# Editing a nanobody against a DUF6036 domain-containing protein

The target is a DUF6036 domain-containing protein from Candidatus Helarchaeota archaeon: MEEIKQEFKQILKKMEKFDKEYKKKLLFLGLINKYLKKMKSGIIILGGFAVQFYLAGEYLTRDVDLACDNKDALNDLLFALNFEKIGRHYFLDELDLAIEIPSSSISRNQQGRLFTIDIEGYEIQMLGIEDIVIDRVNAFTHWQSLEDGRLAKELLFIHFEQIDWNYLETRARDEHTDSELQKMKEEIIKQREENED

The starting nanobody, numbered sequentially rather than by an antibody scheme: QVQLQESGGGLVQAGGSLRLSCAASGNLSDAELVGWYRQAPGKERELVAGIMGDVILIYADSVKGRFTISRDNAKNTVYLQMNSLKPEDTAVYYCAVEELKDGGLLRSYQYWGQGTQVTVSS

A model of the two together, with the target as the first chain:
Amino acid sequence: MEEIKQEFKQILKKMEKFDKEYKKKLLFLGLINKYLKKMKSGIIILGGFAVQFYLAGEYLTRDVDLACDNKDALNDLLFALNFEKIGRHYFLDELDLAIEIPSSSISRNQQGRLFTIDIEGYEIQMLGIEDIVIDRVNAFTHWQSLEDGRLAKELLFIHFEQIDWNYLETRARDEHTDSELQKMKEEIIKQREENED
Amino acid sequence: QVQLQESGGGLVQAGGSLRLSCAASGNLSDAELVGWYRQAPGKERELVAGIMGDVILIYADSVKGRFTISRDNAKNTVYLQMNSLKPEDTAVYYCAVEELKDGGLLRSYQYWGQGTQVTVSS
Repeated sequence: MEEIKQEFKQILKKMEKFDKEYKKKLLFLGLINKYLKKMKSGIIILGGFAVQFYLAGEYLTRDVDLACDNKDALNDLLFALNFEKIGRHYFLDELDLAIEIPSSSISRNQQGRLFTIDIEGYEIQMLGIEDIVIDRVNAFTHWQSLEDGRLAKELLFIHFEQIDWNYLETRARDEHTDSELQKMKEEIIKQREENED
Repeated sequence: QVQLQESGGGLVQAGGSLRLSCAASGNLSDAELVGWYRQAPGKERELVAGIMGDVILIYADSVKGRFTISRDNAKNTVYLQMNSLKPEDTAVYYCAVEELKDGGLLRSYQYWGQGTQVTVSS
């Protein structure tokens, strides 16, 4: 545990050179991931922080949602770094960081679509854009979350050419949200045509 | 306005290596994201690897550990070193650059190269 504390102090100095707060959080999560890998575990970035990453700062959130298959090891690392746990959240004021671990795993289809982010030699995985979008569309369709519907449309607009539509539409049919996804897709196509022409 | 030209594609046997280059006519030092995409026949274009600013490298899981992206700012060129190539890596590879304005990371790609064919035989 003293090793991670010393390494944390070193990366705090590296963070001083970053121009964006989400980069500091990525580097911190990469440090945590390095020590989890020594225990044959790891974290995957989900939820709103992944949305913030894919929206390039157009969506601000303090919360970081992680999947981790060894929550006890992650808990011990976070406490060693002076995080305080309140309910389901781990807080560190120094980084303006709130962590939640809503899941122990992700599906095989999601695992096939992960990206590896390397920042300053630290690695961490993040859920792919299609799986982030479908989570937002599900929240809109099934929980009437208007904000998540707005976020889904923004993600689709910015990343329209990158999205694997066959996969996303299949997921939407499986989640019973395909009609809402199609409405969003048609709206986005119209918007992109008006902005391009 | 940035124009991009890919090179370095070709035919290679499985297990082999290729190095792709992307030469830009504009200044890449202002680019927020420089990325390599690929498109296999009948498939959607997919991100393979990206460099974001000076500190973040992004890799698709399918190529992590085999491909390395790098940039030479003096030559205004981005490289994709492709090792341990597999038949499923067969695709047209495109270089793309996102214009840097207010520091956004995940903007629409503004500029695309014409692509370079990579064919990996079994």

All structures and binding changes here are computed rather than measured, reflecting how a model rates each variant's predicted interface.

## 1. I58F

What happens when I58F puts an aromatic ring into CDR2?

Prediction: The edit is predicted to impair binding severely. The binder's I58 rests against the target's F53 and F115, whereas the mutant has no reliable docked position. Both side chains are hydrophobic, so the trouble is probably shape: a rigid ring may not fit where isoleucine does. The starting design remains the running best.

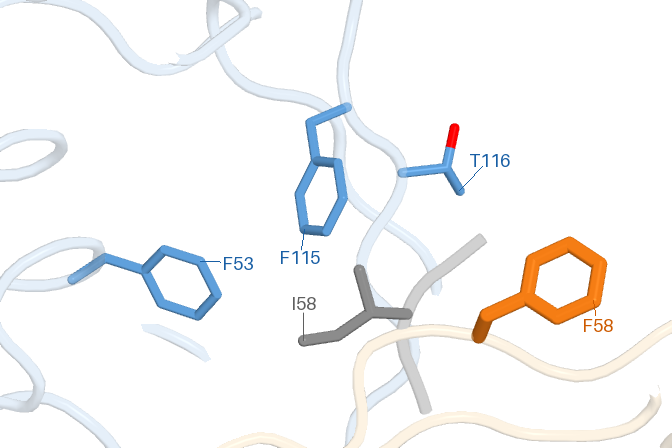
I58F near the target's F53, F115 and T116, with the old side chain gray, the new one orange and target residues blue. Here and below, any dashes link polar atoms that lie close in one sampled model; only those that persist from model to model count as bonds in the text.

## 2. I56F+L106F

How does the nanobody fare with I56F+L106F, adding rings to CDR2 and CDR3?

Prediction: The modelled interface deteriorates sharply. I56 originally lies against the target's K23 and I119, and L106 has no lasting contact. The mutant docks differently: F56 meets the target's F53, Y54, F115 and H159, while F106 touches K153 and hydrogen-bonds through its backbone to Q191. New contacts need not make up for a lost pose, and neither edit is kept.

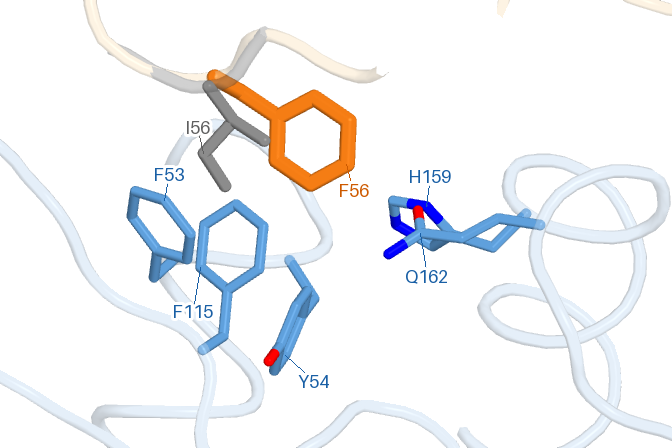
I56F with the target's F53, Y54, F115, H159 and Q162, the old binder superposed on the new pose.

## 3. Y59F+S108D

What follows from Y59F+S108D, which removes a hydroxyl in CDR2 and adds an acid in CDR3?

Prediction: The pair is predicted to destabilize the complex greatly. Beforehand, Y59 shares a backbone hydrogen bond with the target's T116, and S108 grazes its F157, I158 and R192. Afterwards, no pose is convincing. Phenylalanine could make the same backbone bond, so the lost hydroxyl or a charge beside hydrophobic residues may be responsible. Both edits are dropped.

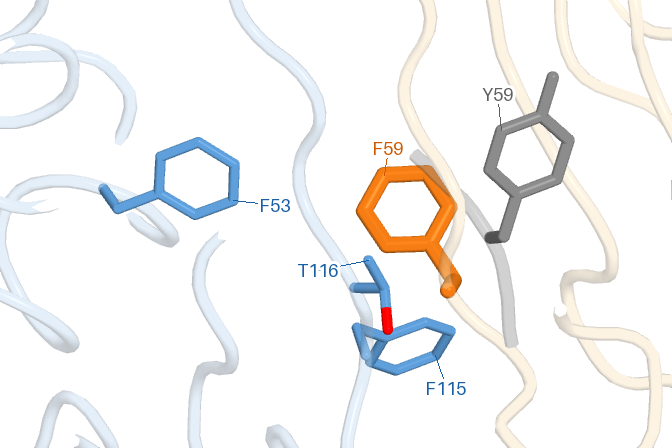
Y59F with the target's F53, F115 and T116, the mutant superposed on the earlier pose.

## 4. I58P+S108E

And I58P+S108E, with proline in CDR2 and glutamate in CDR3?

Prediction: This mutant is predicted to diminish binding drastically, and is discarded. It cannot be placed with confidence, leaving no counterpart to I58's packing on the target's F53 and F115 or S108's light contacts. Proline could distort the stretch where the binder's L57 and Y59 pair with the target's backbone, though the glutamate may also contribute.

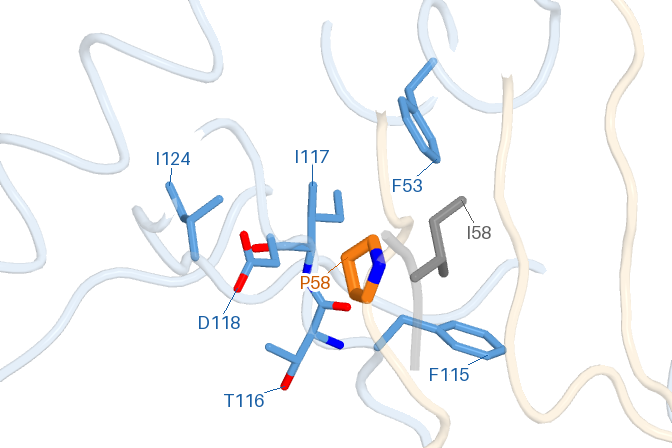
I58P with the target's F53, F115, T116, I117, D118 and I124, the mutant overlaid on the earlier pose.

## 5. L106R+Q110T

What does L106R+Q110T do in CDR3?

Prediction: The modelled interface improves. Neither original residue holds a consistent contact. Now R106 lies against the target's E58 and forms a salt bridge with E154, while T110 hydrogen-bonds to the target's Q162, which loses its bond to the binder's Y37. The binder's S108 settles onto the target's I158, and its E44 onto D164 despite their like charges. Arginine plausibly suits this acidic patch, but the edits share the credit. Both enter the running best.

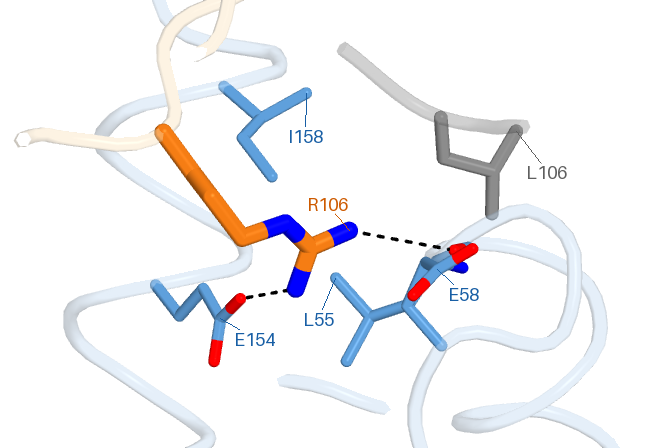
L106R with the target's L55, E58, E154 and I158, the old binder superposed on the new pose.

## 6. R107Y

Next door in CDR3, what is the effect of R107Y?

Prediction: Predicted binding is essentially unchanged. Arginine and tyrosine both lean on the target's F157. Each offers a broad, flat group to an aromatic ring, which suggests that surface matters more than charge here. The running best keeps R107.

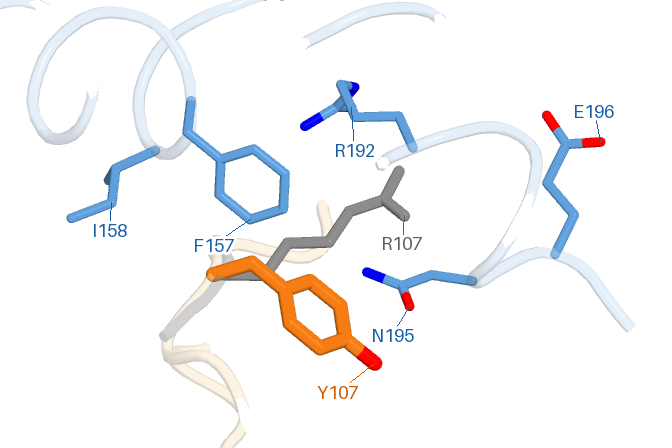
R107Y with the target's F157, I158, R192, N195 and E196.

## 7. E98L

What about E98L, exchanging an acid for a hydrophobic residue near the start of CDR3?

Prediction: The edit is predicted to boost binding. E98 only brushes the target's H159 and Q162, and L98 only brushes I158 and H159, so the contacts explain little. Leucine may spare the cost of partly burying a charge, or help shape the loop. E98L joins the running best.

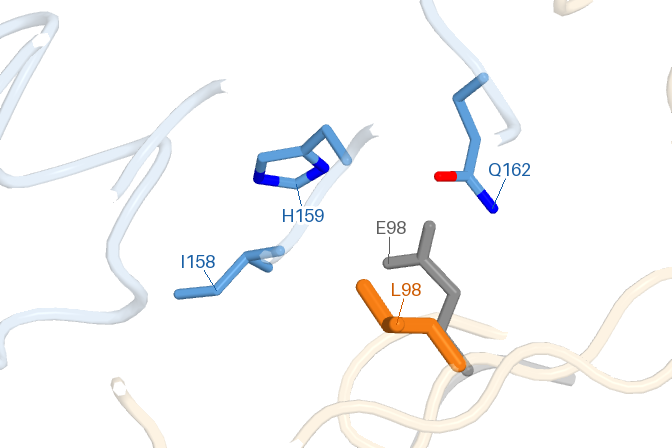
E98L with the target's I158, H159 and Q162.

## 8. V55W+T110I

How does V55W+T110I, enlarging a CDR2 residue and making a CDR3 residue nonpolar, play out?

Prediction: It is predicted to impair binding heavily, and no dependable pose emerges. In the running best, V55 sits against the target's K23 and I119, while T110 contacts E161 and hydrogen-bonds to Q162. Tryptophan may crowd the first site, and isoleucine lacks a hydroxyl for the second. Either could account for the result, and neither is retained.

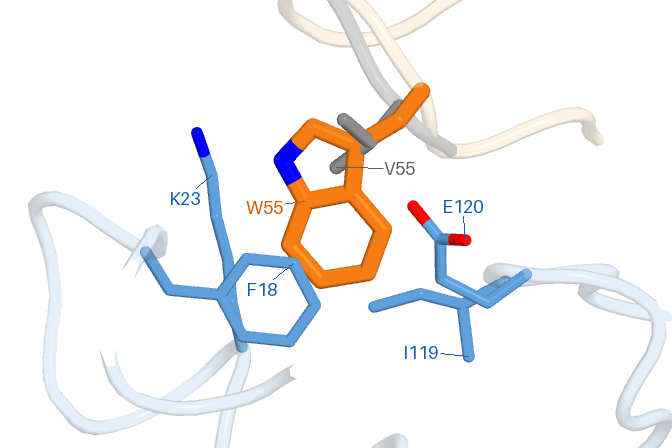
V55W with the target's F18, K23, I119 and E120, the mutant superposed on the earlier pose.

## 9. I58Q+R106N

What comes of placing amides in CDR2 and CDR3 with I58Q+R106N?

Prediction: The modelled interface deteriorates badly, with no trustworthy docking. I58's contact with the target's F53 and F115 seems ill suited to polar glutamine, and neutral asparagine cannot reproduce R106's salt bridge to the target's E154. Given the earlier mutants, position 58 is a reasonable suspect, but it is not isolated here. The running best stands.

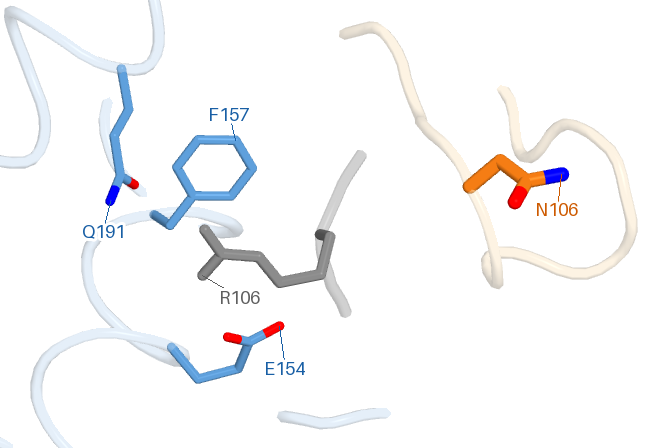
R106N with the target's E154, F157 and Q191, the mutant overlaid on the earlier pose.

## 10. M52D

How does the complex respond to M52D in CDR2?

Prediction: The edit is predicted to destabilize the complex. M52 packs against the target's F53, which the shorter aspartate scarcely reaches. A small, charged side chain is probably a poor partner for this aromatic surface. Methionine stays in the running best.

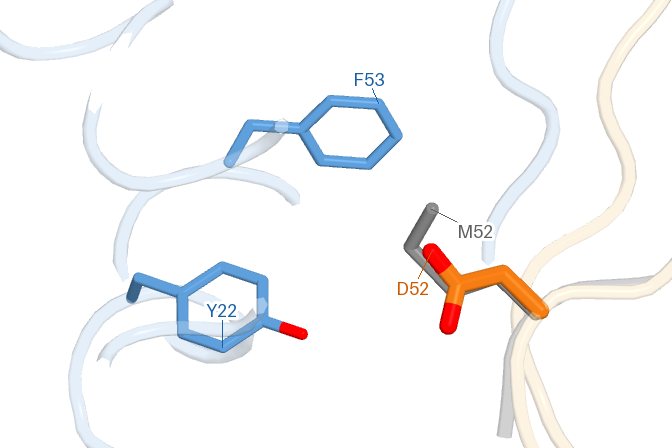
M52D with the target's Y22 and F53.

## 11. Y59T

What does Y59T, a smaller hydroxyl-bearing residue in CDR2, bring about?

Prediction: It is predicted to diminish binding greatly. Y59's backbone bond to the target's T116 disappears, and T59 rests on F115 instead. The backbone bond to the target's D118 passes from the binder's L57 to I56. The binder's I56 and I58 both leave the target's F53, while V55 moves onto F53 and I117.

The strand appears to slip by one residue, suggesting that a side chain can hold the alignment even when its visible contact is through the backbone. Tyrosine is retained.

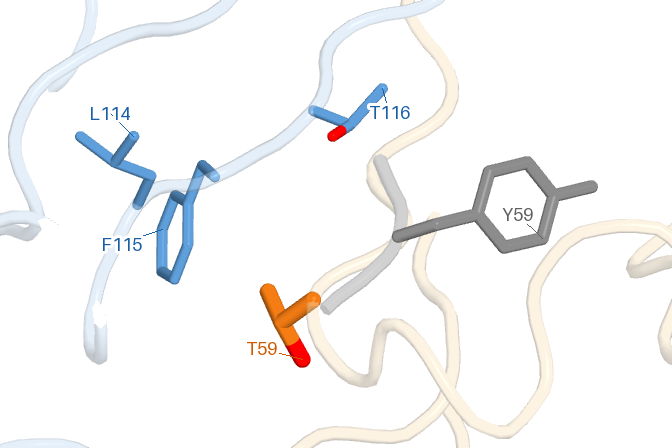
Y59T with the target's L114, F115 and T116.

## 12. L57T+I58Q

What if adjacent CDR2 residues turn polar, as in L57T+I58Q?

Prediction: The pair is predicted to destabilize the complex severely, and is set aside. L57 normally bonds backbone to backbone with the target's D118, and I58 covers F53 and F115, but this mutant finds no credible pose. Threonine could in principle keep the backbone bond. Losing the hydrophobic fit at 58 is a plausible cause, although L57T is not cleared.

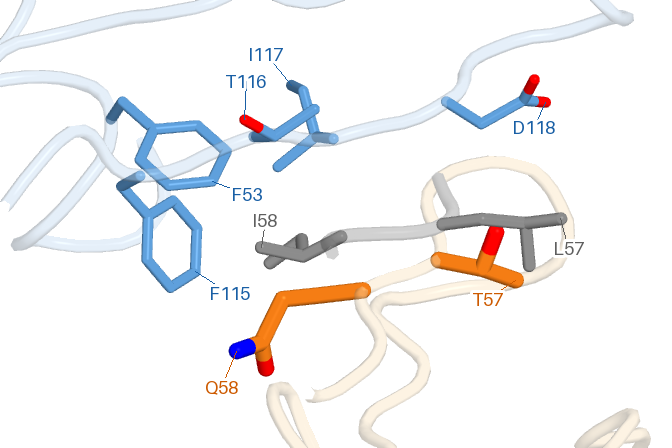
I58Q and L57T with the target's F53, F115, T116, I117 and D118.

## 13. L57N+R106G

Where does L57N+R106G, in CDR2 and CDR3, leave the design?

Prediction: The modelled interface deteriorates. N57 preserves leucine's backbone bond to the target's D118. G106 gives up the salt bridge with the target's E154 and merely skims F157 and N195, and the binder's E44 loses a hydrogen bond to the target's N166. Glycine may leave CDR3 too flexible, though asparagine could carry its own cost. Neither edit goes forward.

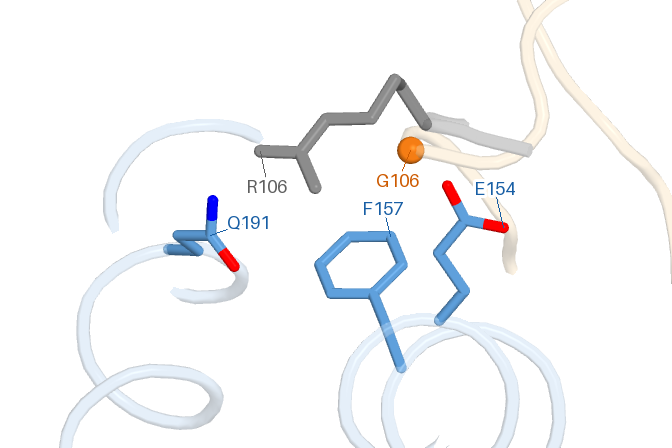
R106G with the target's E154, F157 and Q191.

## 14. L105K+R106Y

What results when L105K+R106Y moves a positive charge along CDR3 and introduces a ring?

Prediction: The modelled interface holds about level. Neither leucine nor lysine at 105 makes steady contact. Y106 just reaches the target's N195, and the salt bridge to E154 is gone. That bridge therefore seems dispensable, unless the lysine compensates indirectly. The running best is unchanged.

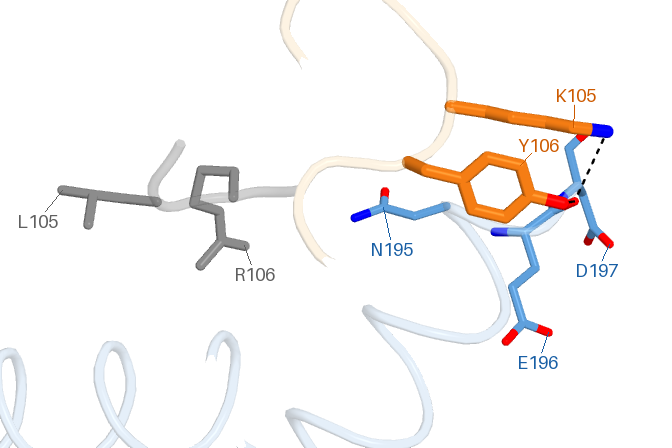
R106Y and L105K with the target's N195, E196 and D197, the old binder superposed on the new pose.

## 15. M52W+L105P

How does M52W+L105P fare, with tryptophan in CDR2 and proline in CDR3?

Prediction: The pair is predicted to improve binding. Where M52 packs only on the target's F53, W52 spreads across F53, Y54, A56 and H159, and hydrogen-bonds to Y22 and the backbone of F53. A large ring with a polar group seems well matched to this aromatic site.

Like leucine, P105 has no lasting contact, but it may stiffen the loop. The neighbouring R106 gains a hydrogen bond to the backbone of the target's L55 and contact with E58. The two edits cannot be credited separately, and both join the running best.

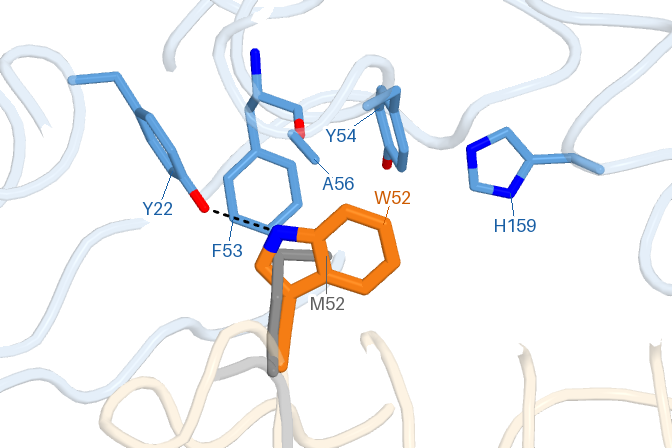
M52W with the target's Y22, F53, Y54, A56 and H159.

## 16. L100W

What does a tryptophan do in CDR3, through L100W?

Prediction: The edit is predicted to impair binding. W100 keeps leucine's contact with the target's I158 and adds L55 and A56. However, the binder's R106 loses its hold on the target's L55 backbone and E58, and R107 leaves the target's N195. The ring seems to gain its contacts by displacing the rest of the loop, so leucine stays.

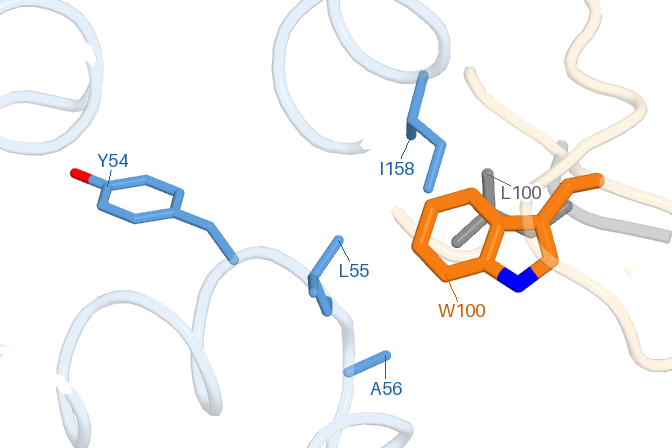
L100W with the target's Y54, L55, A56 and I158.

## 17. L57T+S108T

What is the effect of threonines in CDR2 and CDR3, L57T+S108T?

Prediction: The pair is predicted to diminish binding drastically, leaving no reliable pose. In the running best, L57 pairs with the backbone of the target's D118. S108 nestles against the target's F157 and I158, hydrogen-bonding to the I158 backbone and, through its own backbone, to N195. An extra methyl may not fit there, but L57T also appears in another undocked mutant, so the cause stays open. Both edits are dropped.

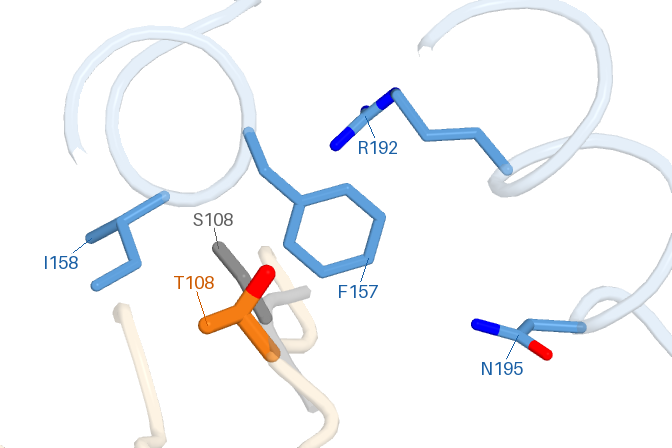
S108T with the target's F157, I158, R192 and N195.

## What the predictions favor

The best design overall is mutant 15, carrying M52W+E98L+L105P+L106R+Q110T, and it is predicted to bind far better than the start, with a confidently modelled interface: QVQLQESGGGLVQAGGSLRLSCAASGNLSDAELVGWYRQAPGKERELVAGIWGDVILIYADSVKGRFTISRDNAKNTVYLQMNSLKPEDTAVYYCAVLELKDGGPRRSYTYWGQGTQVTVSS

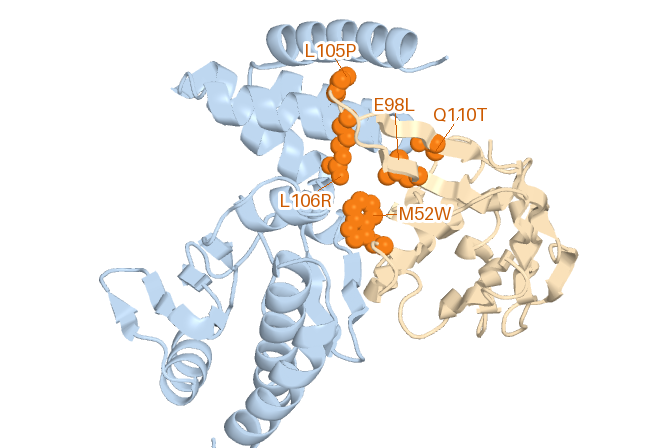
The final complex, with the target pale blue, the binder pale orange and side chains that differ from the start as orange spheres.

The predictions favor a CDR2 strand held in register, with the binder's L57 and Y59 bonded to the backbone of the target's D118 and T116. They favor tyrosine at 59, and isoleucines at 56 and 58 against the hydrophobic patch around the target's F53. At 52 they favor a large hydrophobic residue, with tryptophan also supplying hydrogen bonds. The framework adds untested support, including L47 on the target's F115 and a salt bridge from K64 to the target's E123.

In CDR3, they favor leucine at 98 and 100 near the target's I158, small polar S108 against the same helix, and T110 bonded to the target's Q162. R106 beside the target's E58 belongs to the best design, but positions 105 to 107 tolerate some variety.

The clearest things to avoid are a ring at 58, an acid at 52, threonine at 59 and tryptophan at 100. Bulkier residues at 55, 56 or 108, polar residues at 57 or 58, and proline at 58 also look risky, though each appears only alongside another edit.